# Refining a minibinder against dephospho-CoA kinase

The starting design is a helical, 90-residue minibinder set against dephospho-CoA kinase from Pseudomonadota. Every structure here is predicted, and every verdict on binding is computed from those models rather than measured.

Target: MYILGLTGGMASGKTTVAGFLKACGAAIVDADKIVHDLQQAGTEETKIIADKLGKNVLNEEGGLSRPALAAAIQADKSVLTFLEDVLHPAVRREELNQLKAAANTGHGVAILDIPLLFETEAHLLSDGVAVCHSPLEVRKERAFARPGMNEDKWKNLLARRWDDAKMLQHADFVIDTNTTLPETKEQVQSLYEHIVETLDAEFSADAAWPQKWAAM

Starting binder: GSSRASFRELIRRFLRAAFISLNFFAERARSSSSSRGEEALRRLEEKLGMSLEEIIERVRRARDELERRGDALAIVFERALEALERARER

In silico complex, binder last:
């Protein structure tokens, strides 16, 4: 199974590309969804966090309350470090479990959809990286079409990411999203076909994948 | 027709060629085998229906136009152009 990292700048069309890859037969490892699920009622991580921070960080369902966690972080910044120390190892473990499950069910390609893939060096867990690209001015226009966007927010979001030049310098593959949906879909289908037909699949459920994670 | 093909259509046609070129020539740079490089080039020419010289010309034109527009995608075409020019010199 080939491990493809998927990334792009703010409003680059990455969600659309991930959907097209899934439709081709790729397994999707979505780190944001994993973090969300680990914070639900009854998880070990929710129990550990509630034991440390108090039951008032729980919602009515027994999962973690986003507003209550934000208030706890604002009151004591060391809470953020504690939350990261509990959640990060659990996220990595679940990502690996999902990759193993995908390999065992016969998927030829799995997508690592990890936030800030390059900036956190999480791309080193992949066999190659696909970058979703549109010009910065096009991406800004898309972002400002959504409610709640403003210049200060946009500037702050950009500051957390590599610029387009740096991402494109390190890309193994590029998908042009400054076009129609059918044309973006065609590029994604061509990339998927290329990976399955021509690139070596290194990952298996019994392969050396744990060694890559242990080195992280 | 071909006389009315948009610049965006040209970019998309050569974007596939560009990432095939980057992948094959990066692999060749890691490998000392010249037979892998020759096969990769032949597959690229067959896939595009163009000679190496035609491919280089079109990739250079696309790079120049992307630079003129201030689109960072020019970096991908520059990487492909460098790899293709190295292949021609052998």
């Amino acid at each position: 199974m080939y491990i493809l990292g998927l990334t792009g700048g703010m409003a680059s069309g990455k969600t659309t590309v991930a959907g097209f890859l899934k439709a081709c037969g790729a397994a999707i490892v979505d780190a944001d969804k994993i973090v969300h699920d680990l914070q639900q009622a009854g998880t070990e991580e929710t129990k550990i966090i509630a034991d440390k921070l108090g039951k008032n960080v729980l919602n009515e369902e027994g999962g973690l309350s986003r507003p209550a966690l934000a208030a706890a972080i604002q009151a004591d910044k060391s809470v953020l470090t504690f939350l990261e120390d509990v959640l990060h190892p659990a996220v990595r473990r679940e990502e690996l479990n999902q990759l193993k499950a995908a390999a065992n069910t016969g998927h030829g390609v799995a997508i690592l959809d990890i936030p800030l893939l390059f900036e956190t060096e999480a791309h080193l867990l992949s066999d190659g990286v696909a970058v979703c690209h549109s010009p910065l001015e096009v991406r800004k226009e898309r972002a400002f079409a959504r409610p709640g966007m403003n210049e200060d927010k946009w500037k702050n979001l950009l500051a957390r990411r590599w610029d387009d030049a740096k991402m494109l310098q390190h890309a193994d593959f590029v998908i042009d999203t400054n076009t129609t949906l059918p044309e973006t879909k065609e590029q994604v289908q061509s990339l998927y076909e290329h990976i399955v037909e021509t690139l070596d699949a290194e990952f298996s459920a019994d392969a050396a994948w744990p060694q890559k994670w242990a080195a992280m | 027709g071909s006389s009315r093909a948009s610049f965006r259509e040209l970019i998309r046609r050569f974007l596939r060629a560009a990432f095939i070129s980057l992948n094959f020539f990066a692999e060749r740079a890691r490998s000392s085998s010249s037979s892998r490089g020759e096969e990769a080039l032949r597959r690229l020419e067959e896939k595009l229906g163009m000679s190496l010289e035609e491919i280089i010309e079109r990739v250079r034109r696309a790079r120049d136009e992307l630079e003129r527009r201030g689109d960072a995608l020019a970096i991908v075409f520059e990487r492909a152009l460098e790899a293709l020019e190295r292949a021609r010199e052998r």

Below, residues numbered up to 90 are the binder's, and higher numbers are the target's. On helix 1, R8 and R12 form salt bridges with D176 and E183. On helix 2, F19 and I20 rest against F173 and H194. Helix 5 lies along the target from D164 to A171.

Each step modifies the best design so far, the incumbent, and its changes carry forward only if the variant takes over.

## 1. L73M, I75V

On helix 5, L73 touches H133, and I75 sits against A165, L168 and Q169. Do these changes raise, lower or preserve binding?

Result: They raise predicted binding, giving a new incumbent. M73 also reaches V174, while the smaller V75 keeps the same partners. Flexible methionine may fill the space better, though neither change is tested alone.

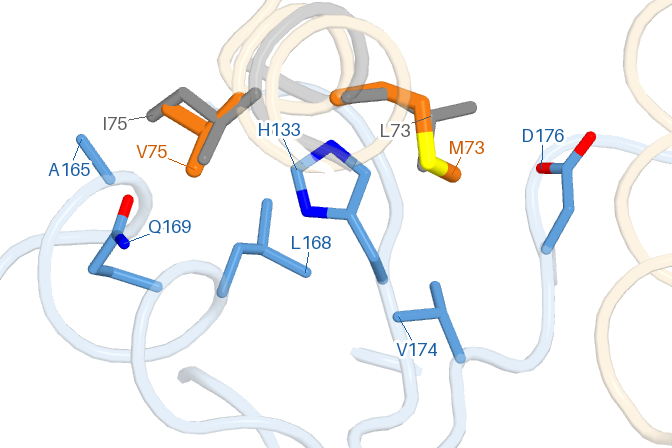
I75V and L73M near H133, L168 and V174, with old side chains gray, new ones orange and target residues blue. Only one of the repeated predictions is pictured each time, with dashes for its possible hydrogen bonds; the description keeps to bonds found in a majority of the models.

## 2. R12Y, F19L, I20Y, A72E

R12 pairs with E183, F19 contacts F173, V174, L191 and H194, I20 meets H194, and A72 touches D164 and A165. Would you expect these changes to help engagement?

Result: No, they should hinder it greatly. The pose shifts, the salt bridge disappears and L19 loses steady contact. E72 also puts a negative charge beside D164, probably adding repulsion.

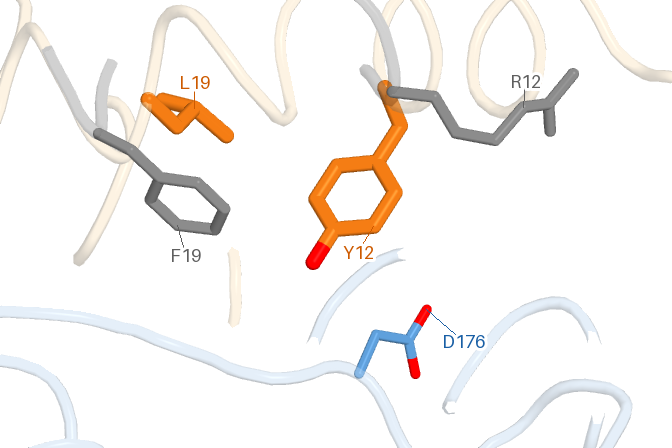
F19L and R12Y with D176, the old binder overlaid on the new pose.

## 3. S21D, F24V, E45Q, E65A

None of these residues, spread over helices 2 to 4, steadily touches the target. Is binding preserved?

Result: Preserved and improved in the prediction, so this becomes the incumbent. In a shifted pose, V24 meets F173 and H194, and D21 grazes S190 and H194, although R12 loses its salt bridge. Q45 and A65 stay clear. The smaller valine may let helix 2 settle more snugly.

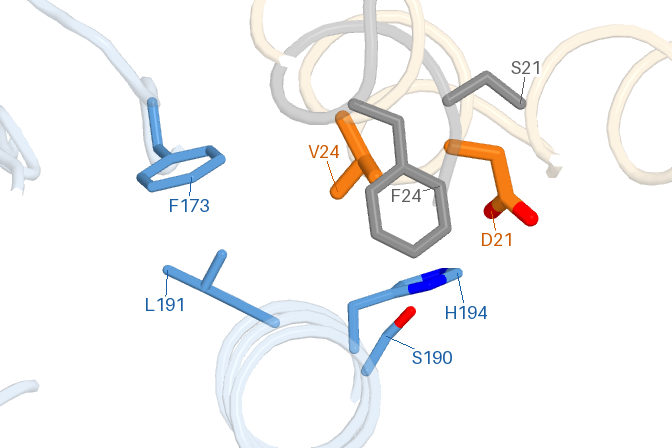
F24V and S21D near F173, S190 and H194, the old binder overlaid on the new pose.

## 4. R30L, R36K, R43D

R30 brushes A171 and D172, R36 skims T198, and R43 on helix 3 forms a salt bridge with E197. Does this variant retain less affinity than the incumbent?

Result: Yes, it is predicted to retain less. None of the replacements holds a steady contact. Removing positive charge near an acidic surface is a plausible cause.

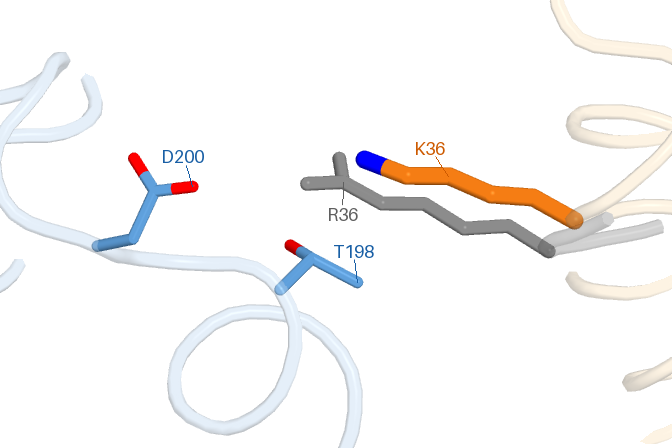
R36K beside T198 and D200.

## 5. F19Y, E27T

On helix 2, F19 rests on V174 and D176, while E27 touches F173 and the like-charged D172. Is this pair likely to strengthen binding?

Result: No, it probably weakens it sharply. Y19 and T27 gain hydrogen bonds to the backbone of V174 and D172, but R28 loses its bond to the H194 backbone. New polar contacts may not repay the disturbance nearby.

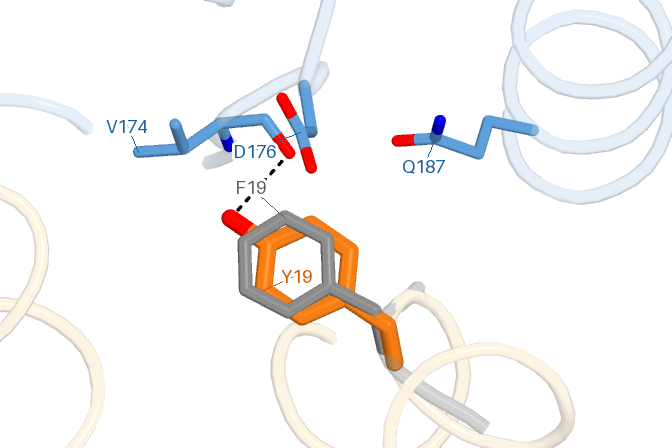
F19Y with V174, D176 and Q187.

## 6. N23Y, D71L, A72G

N23 hydrogen-bonds to the V174 backbone, loop residue D71 grazes H133 and P135, and A72 sits on D164 and A165. Would these changes tighten or loosen the grip?

Result: Loosen it greatly, by prediction, with no reliable pose emerging. Tyrosine may be too bulky for asparagine's backbone bond, and glycine could destabilize helix 5.

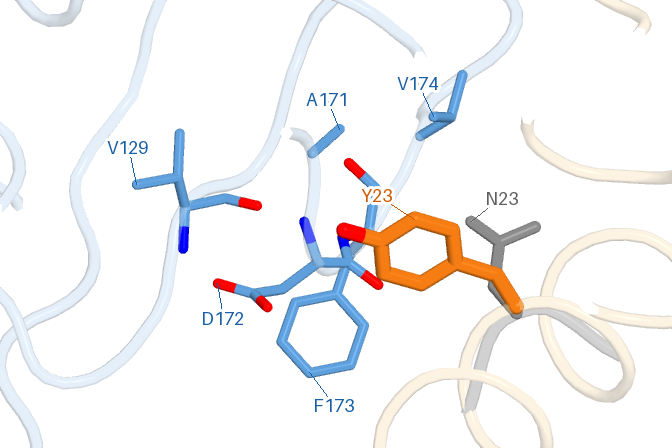
N23Y near D172, F173 and V174, overlaid on the earlier pose.

## 7. I20L, R36I, A72D, R79M

I20 nestles against Q187, S190 and L191, R36 skims T198, and A72 neighbors D164. R79 hydrogen-bonds to the backbone of L168, Q169 and A171. Does binding rise, fall or hold?

Result: Predicted binding falls steeply, and the binder's placement is uncertain. Methionine cannot donate R79's hydrogen bonds, and D72 would likely repel D164.

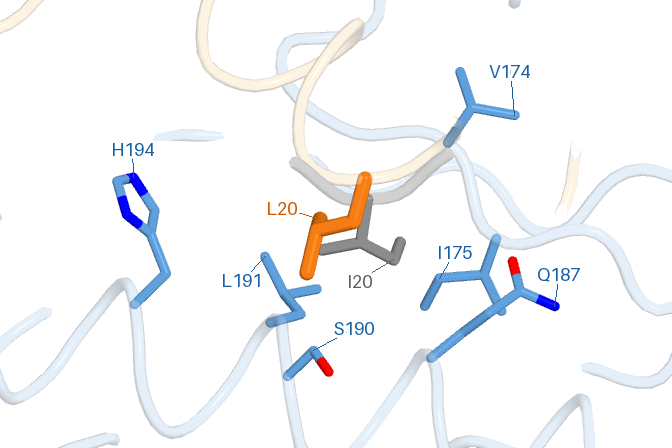
I20L near Q187, S190 and L191.

## 8. L15E, E27F, V76F, R79P

L15 brushes D176, E27 meets D172 and F173, V76 covers L168 and V174, and R79 holds the backbone around Q169. Should these changes help the binder engage?

Result: No, they should hinder it badly. F27 keeps its neighbors, but F76 loses L168, and E15 and P79 make no lasting contact. Proline removes the side-chain bonds and may distort helix 5.

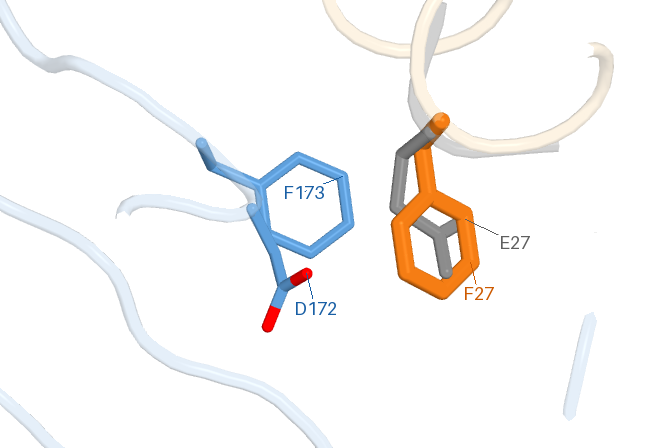
E27F against D172 and F173.

## 9. F19L, R28N

F19 lies on V174 and D176, and R28 bonds to the H194 backbone. Does binding survive these changes?

Result: No, it is much reduced in the model. L19 keeps both partners, but N28 loses contact and V24 leaves F173. Arginine's reach may matter, though the loss of the ring at 19 could contribute.

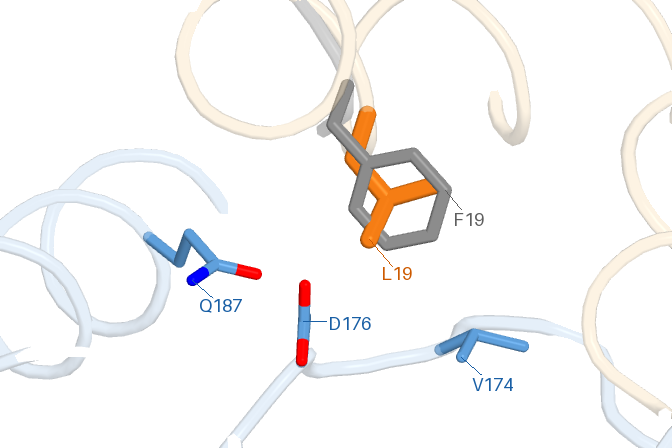
F19L with V174, D176 and Q187.

## 10. R28S, R36Y, D71L

R28 reaches the H194 backbone, while R36 and D71 lightly touch T198 and the H133 region, respectively. Does this variant hold less affinity than the incumbent?

Result: Yes, far less is predicted, and no dependable pose appears. Serine is probably too short to replace R28, but the effects cannot be separated.

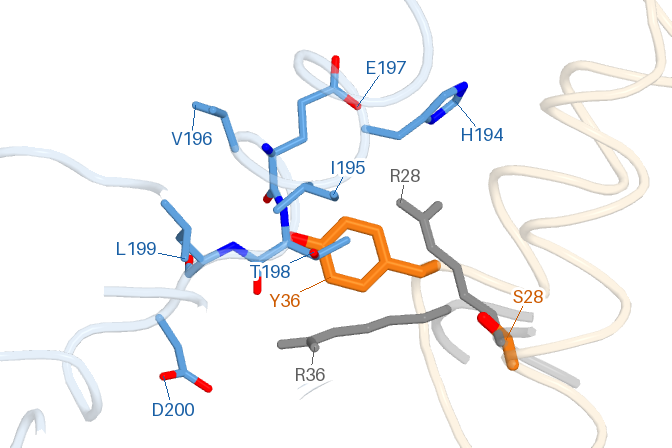
R36Y and R28S near H194 and T198, overlaid on the earlier pose.

## 11. D21L, N23L, E27T, D71Q

D21 grazes S190 and H194, N23 bonds to V174, E27 adjoins D172, and D71 brushes P135. Is stronger binding likely?

Result: No, much weaker binding is expected. L23 touches F173 and V174 but cannot keep the backbone hydrogen bond, and L21 loses contact. T27 bonds to the D172 backbone and Q71 meets P135, apparently without compensating.

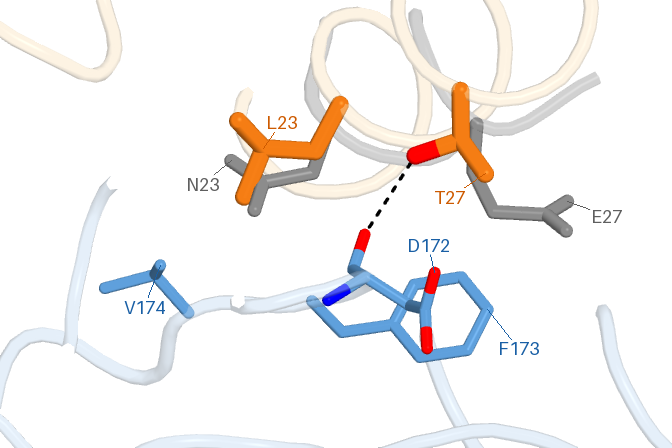
N23L and E27T along D172, F173 and V174.

## 12. D21R, D71E, A72I

D21 sits lightly by S190 and H194, D71 by H133 and P135, and A72 against D164 and A165. Would the grip tighten or loosen?

Result: It is predicted to loosen drastically, leaving no trustworthy pose. Isoleucine may crowd alanine's spot, but there are no contacts to confirm this.

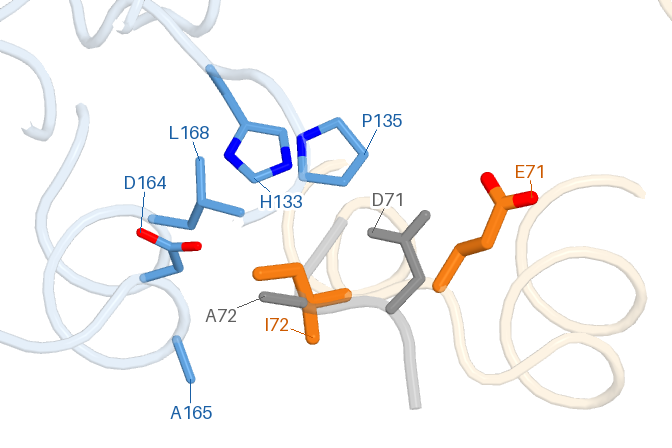
A72I and D71E near H133, P135, D164 and A165.

## 13. R16D, F19M, N23L

Loop residue R16 touches E183, while F19 and N23 both meet V174. Do these changes raise, lower or preserve binding?

Result: They lower predicted binding severely, and the docking is unresolved. D16 would bring acid near acid, and L23 again removes a side chain that bonds to the target backbone.

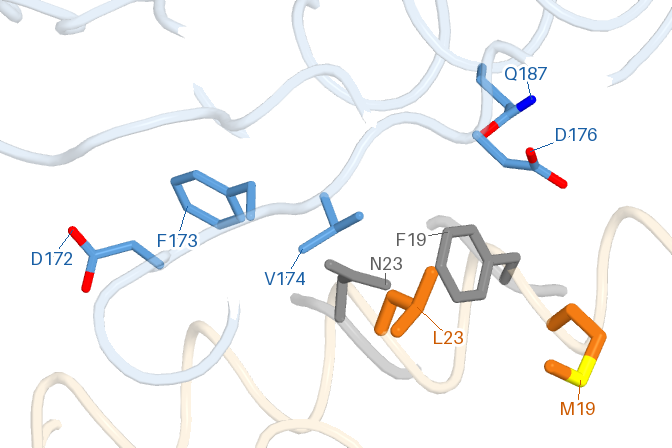
F19M and N23L near F173, V174 and D176, overlaid on the earlier pose.

## 14. R28I, R79D

Both arginines bond to target backbone, R28 at H194 and R79 at L168, Q169 and A171. Would you expect this pair to help?

Result: No, it should hinder engagement heavily. I28 loses contact, D79 only grazes Q169, and the pose shifts. Neither replacement can donate side-chain hydrogen bonds to backbone carbonyls, which likely explains the drop.

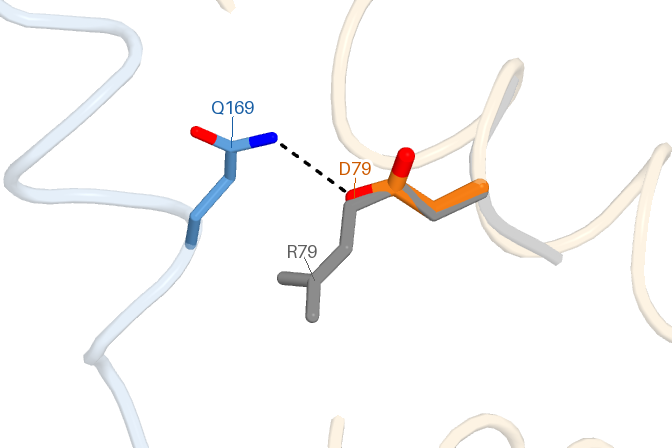
R79D beside Q169, the old binder overlaid on the new pose.

## 15. L15F, F19L, I20A, R30Y

L15 and R30 skim D176 and D172, respectively. F19 covers V174 and D176, and I20 meets Q187, S190 and L191. Is binding preserved?

Result: No, the prediction is far poorer, with no convincing pose. Shrinking both F19 and I20 may leave a hollow in the interface.

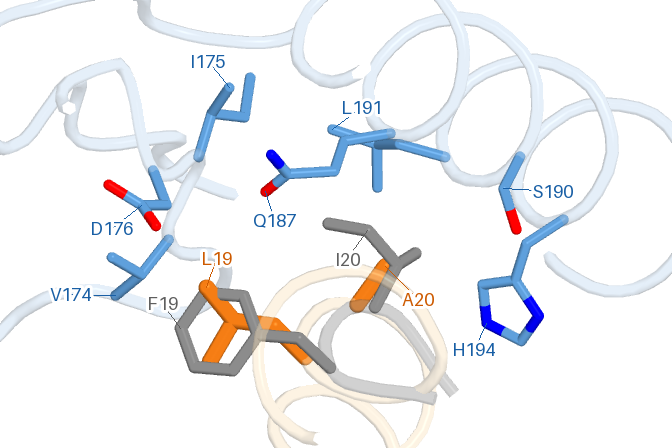
I20A and F19L near V174, Q187 and L191.

## 16. E27V, S31R, R79K

E27 lies against D172 and F173, S31 on helix 2 has no steady partner, and R79 holds the backbone around Q169. Does this variant retain less affinity than the incumbent?

Result: No, it is predicted to hold more, and it takes over. K79 keeps arginine's backbone bonds, and V27 additionally reaches F203. R31 pairs with D172, bonds to the D127 backbone and touches F203. Earlier variants removed E27's charge and still lost, so the new contacts may matter more than relieving repulsion.

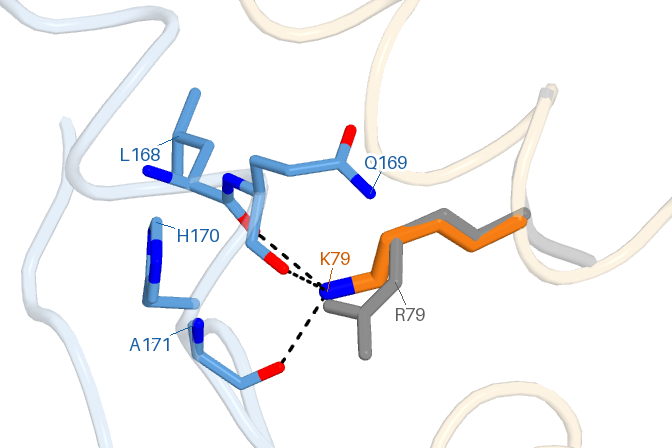
R79K with L168, Q169 and A171.

## 17. R28F, R30K, V75M

R28 now lies across T198, L199 and F203 and pairs with E202. R30 pairs with D172, and V75 touches A165, L168 and Q169. Are these changes likely to strengthen binding?

Result: No, they probably weaken it substantially. F28 keeps T198 and L199, but both salt bridges vanish and M75 loses L168. Arginine seems useful for combining reach with charge.

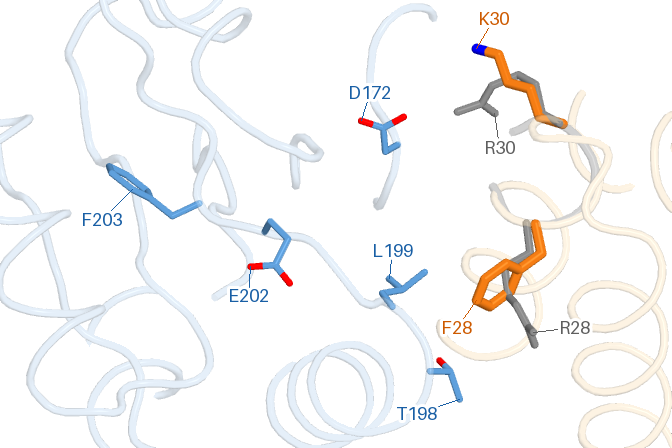
R28F and R30K near D172, T198 and E202.

## What the target wants

The overall best comes from step 16 and carries L73M, I75V, S21D, F24V, E45Q, E65A, E27V, S31R and R79K. Its modelled interface is confident, and its predicted binding is far better than the starting design's.

Final binder: GSSRASFRELIRRFLRAAFIDLNVFAVRARRSSSSRGEEALRRLQEKLGMSLEEIIERVRRARDALERRGDAMAVVFEKALEALERARER

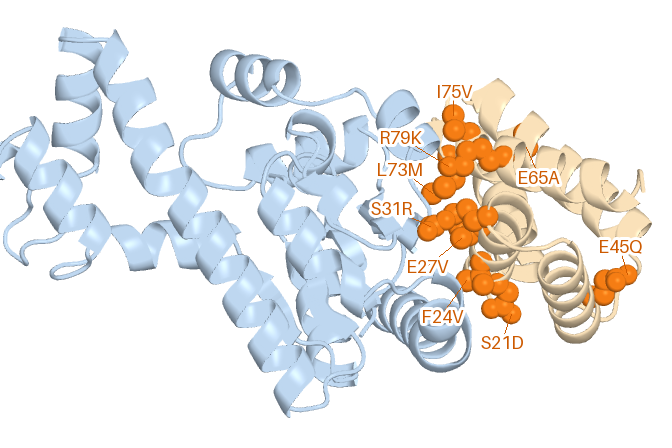
The final complex, target pale blue and binder pale orange, with changed side chains as orange spheres.

Because changes always came in groups, single-position preferences are inferences. The predictions favor a nonpolar face on helix 2: F19 on V174, I20 on L191, and compact valines at 24 and 27 against F173. Alongside these, N23 bonds to the V174 backbone and D21 to S190 and H194.

Around that face, they favor arginines opposite acids: 12 and 16 at E183, 30 and 31 at D172, and 28 and 36 at E202. Helix 5 does best with small A72, methionine at 73, valines at 75 and 76, and a long positive side chain at 79 to bond with the target backbone.

The models argue against acids at 16 or 72, extra bulk at 72 or 75, and side chains at 23 or 79 that cannot make the backbone bonds. Every variant replacing F19, I20 or R28 also fares far worse in the predictions, so those are best left in place.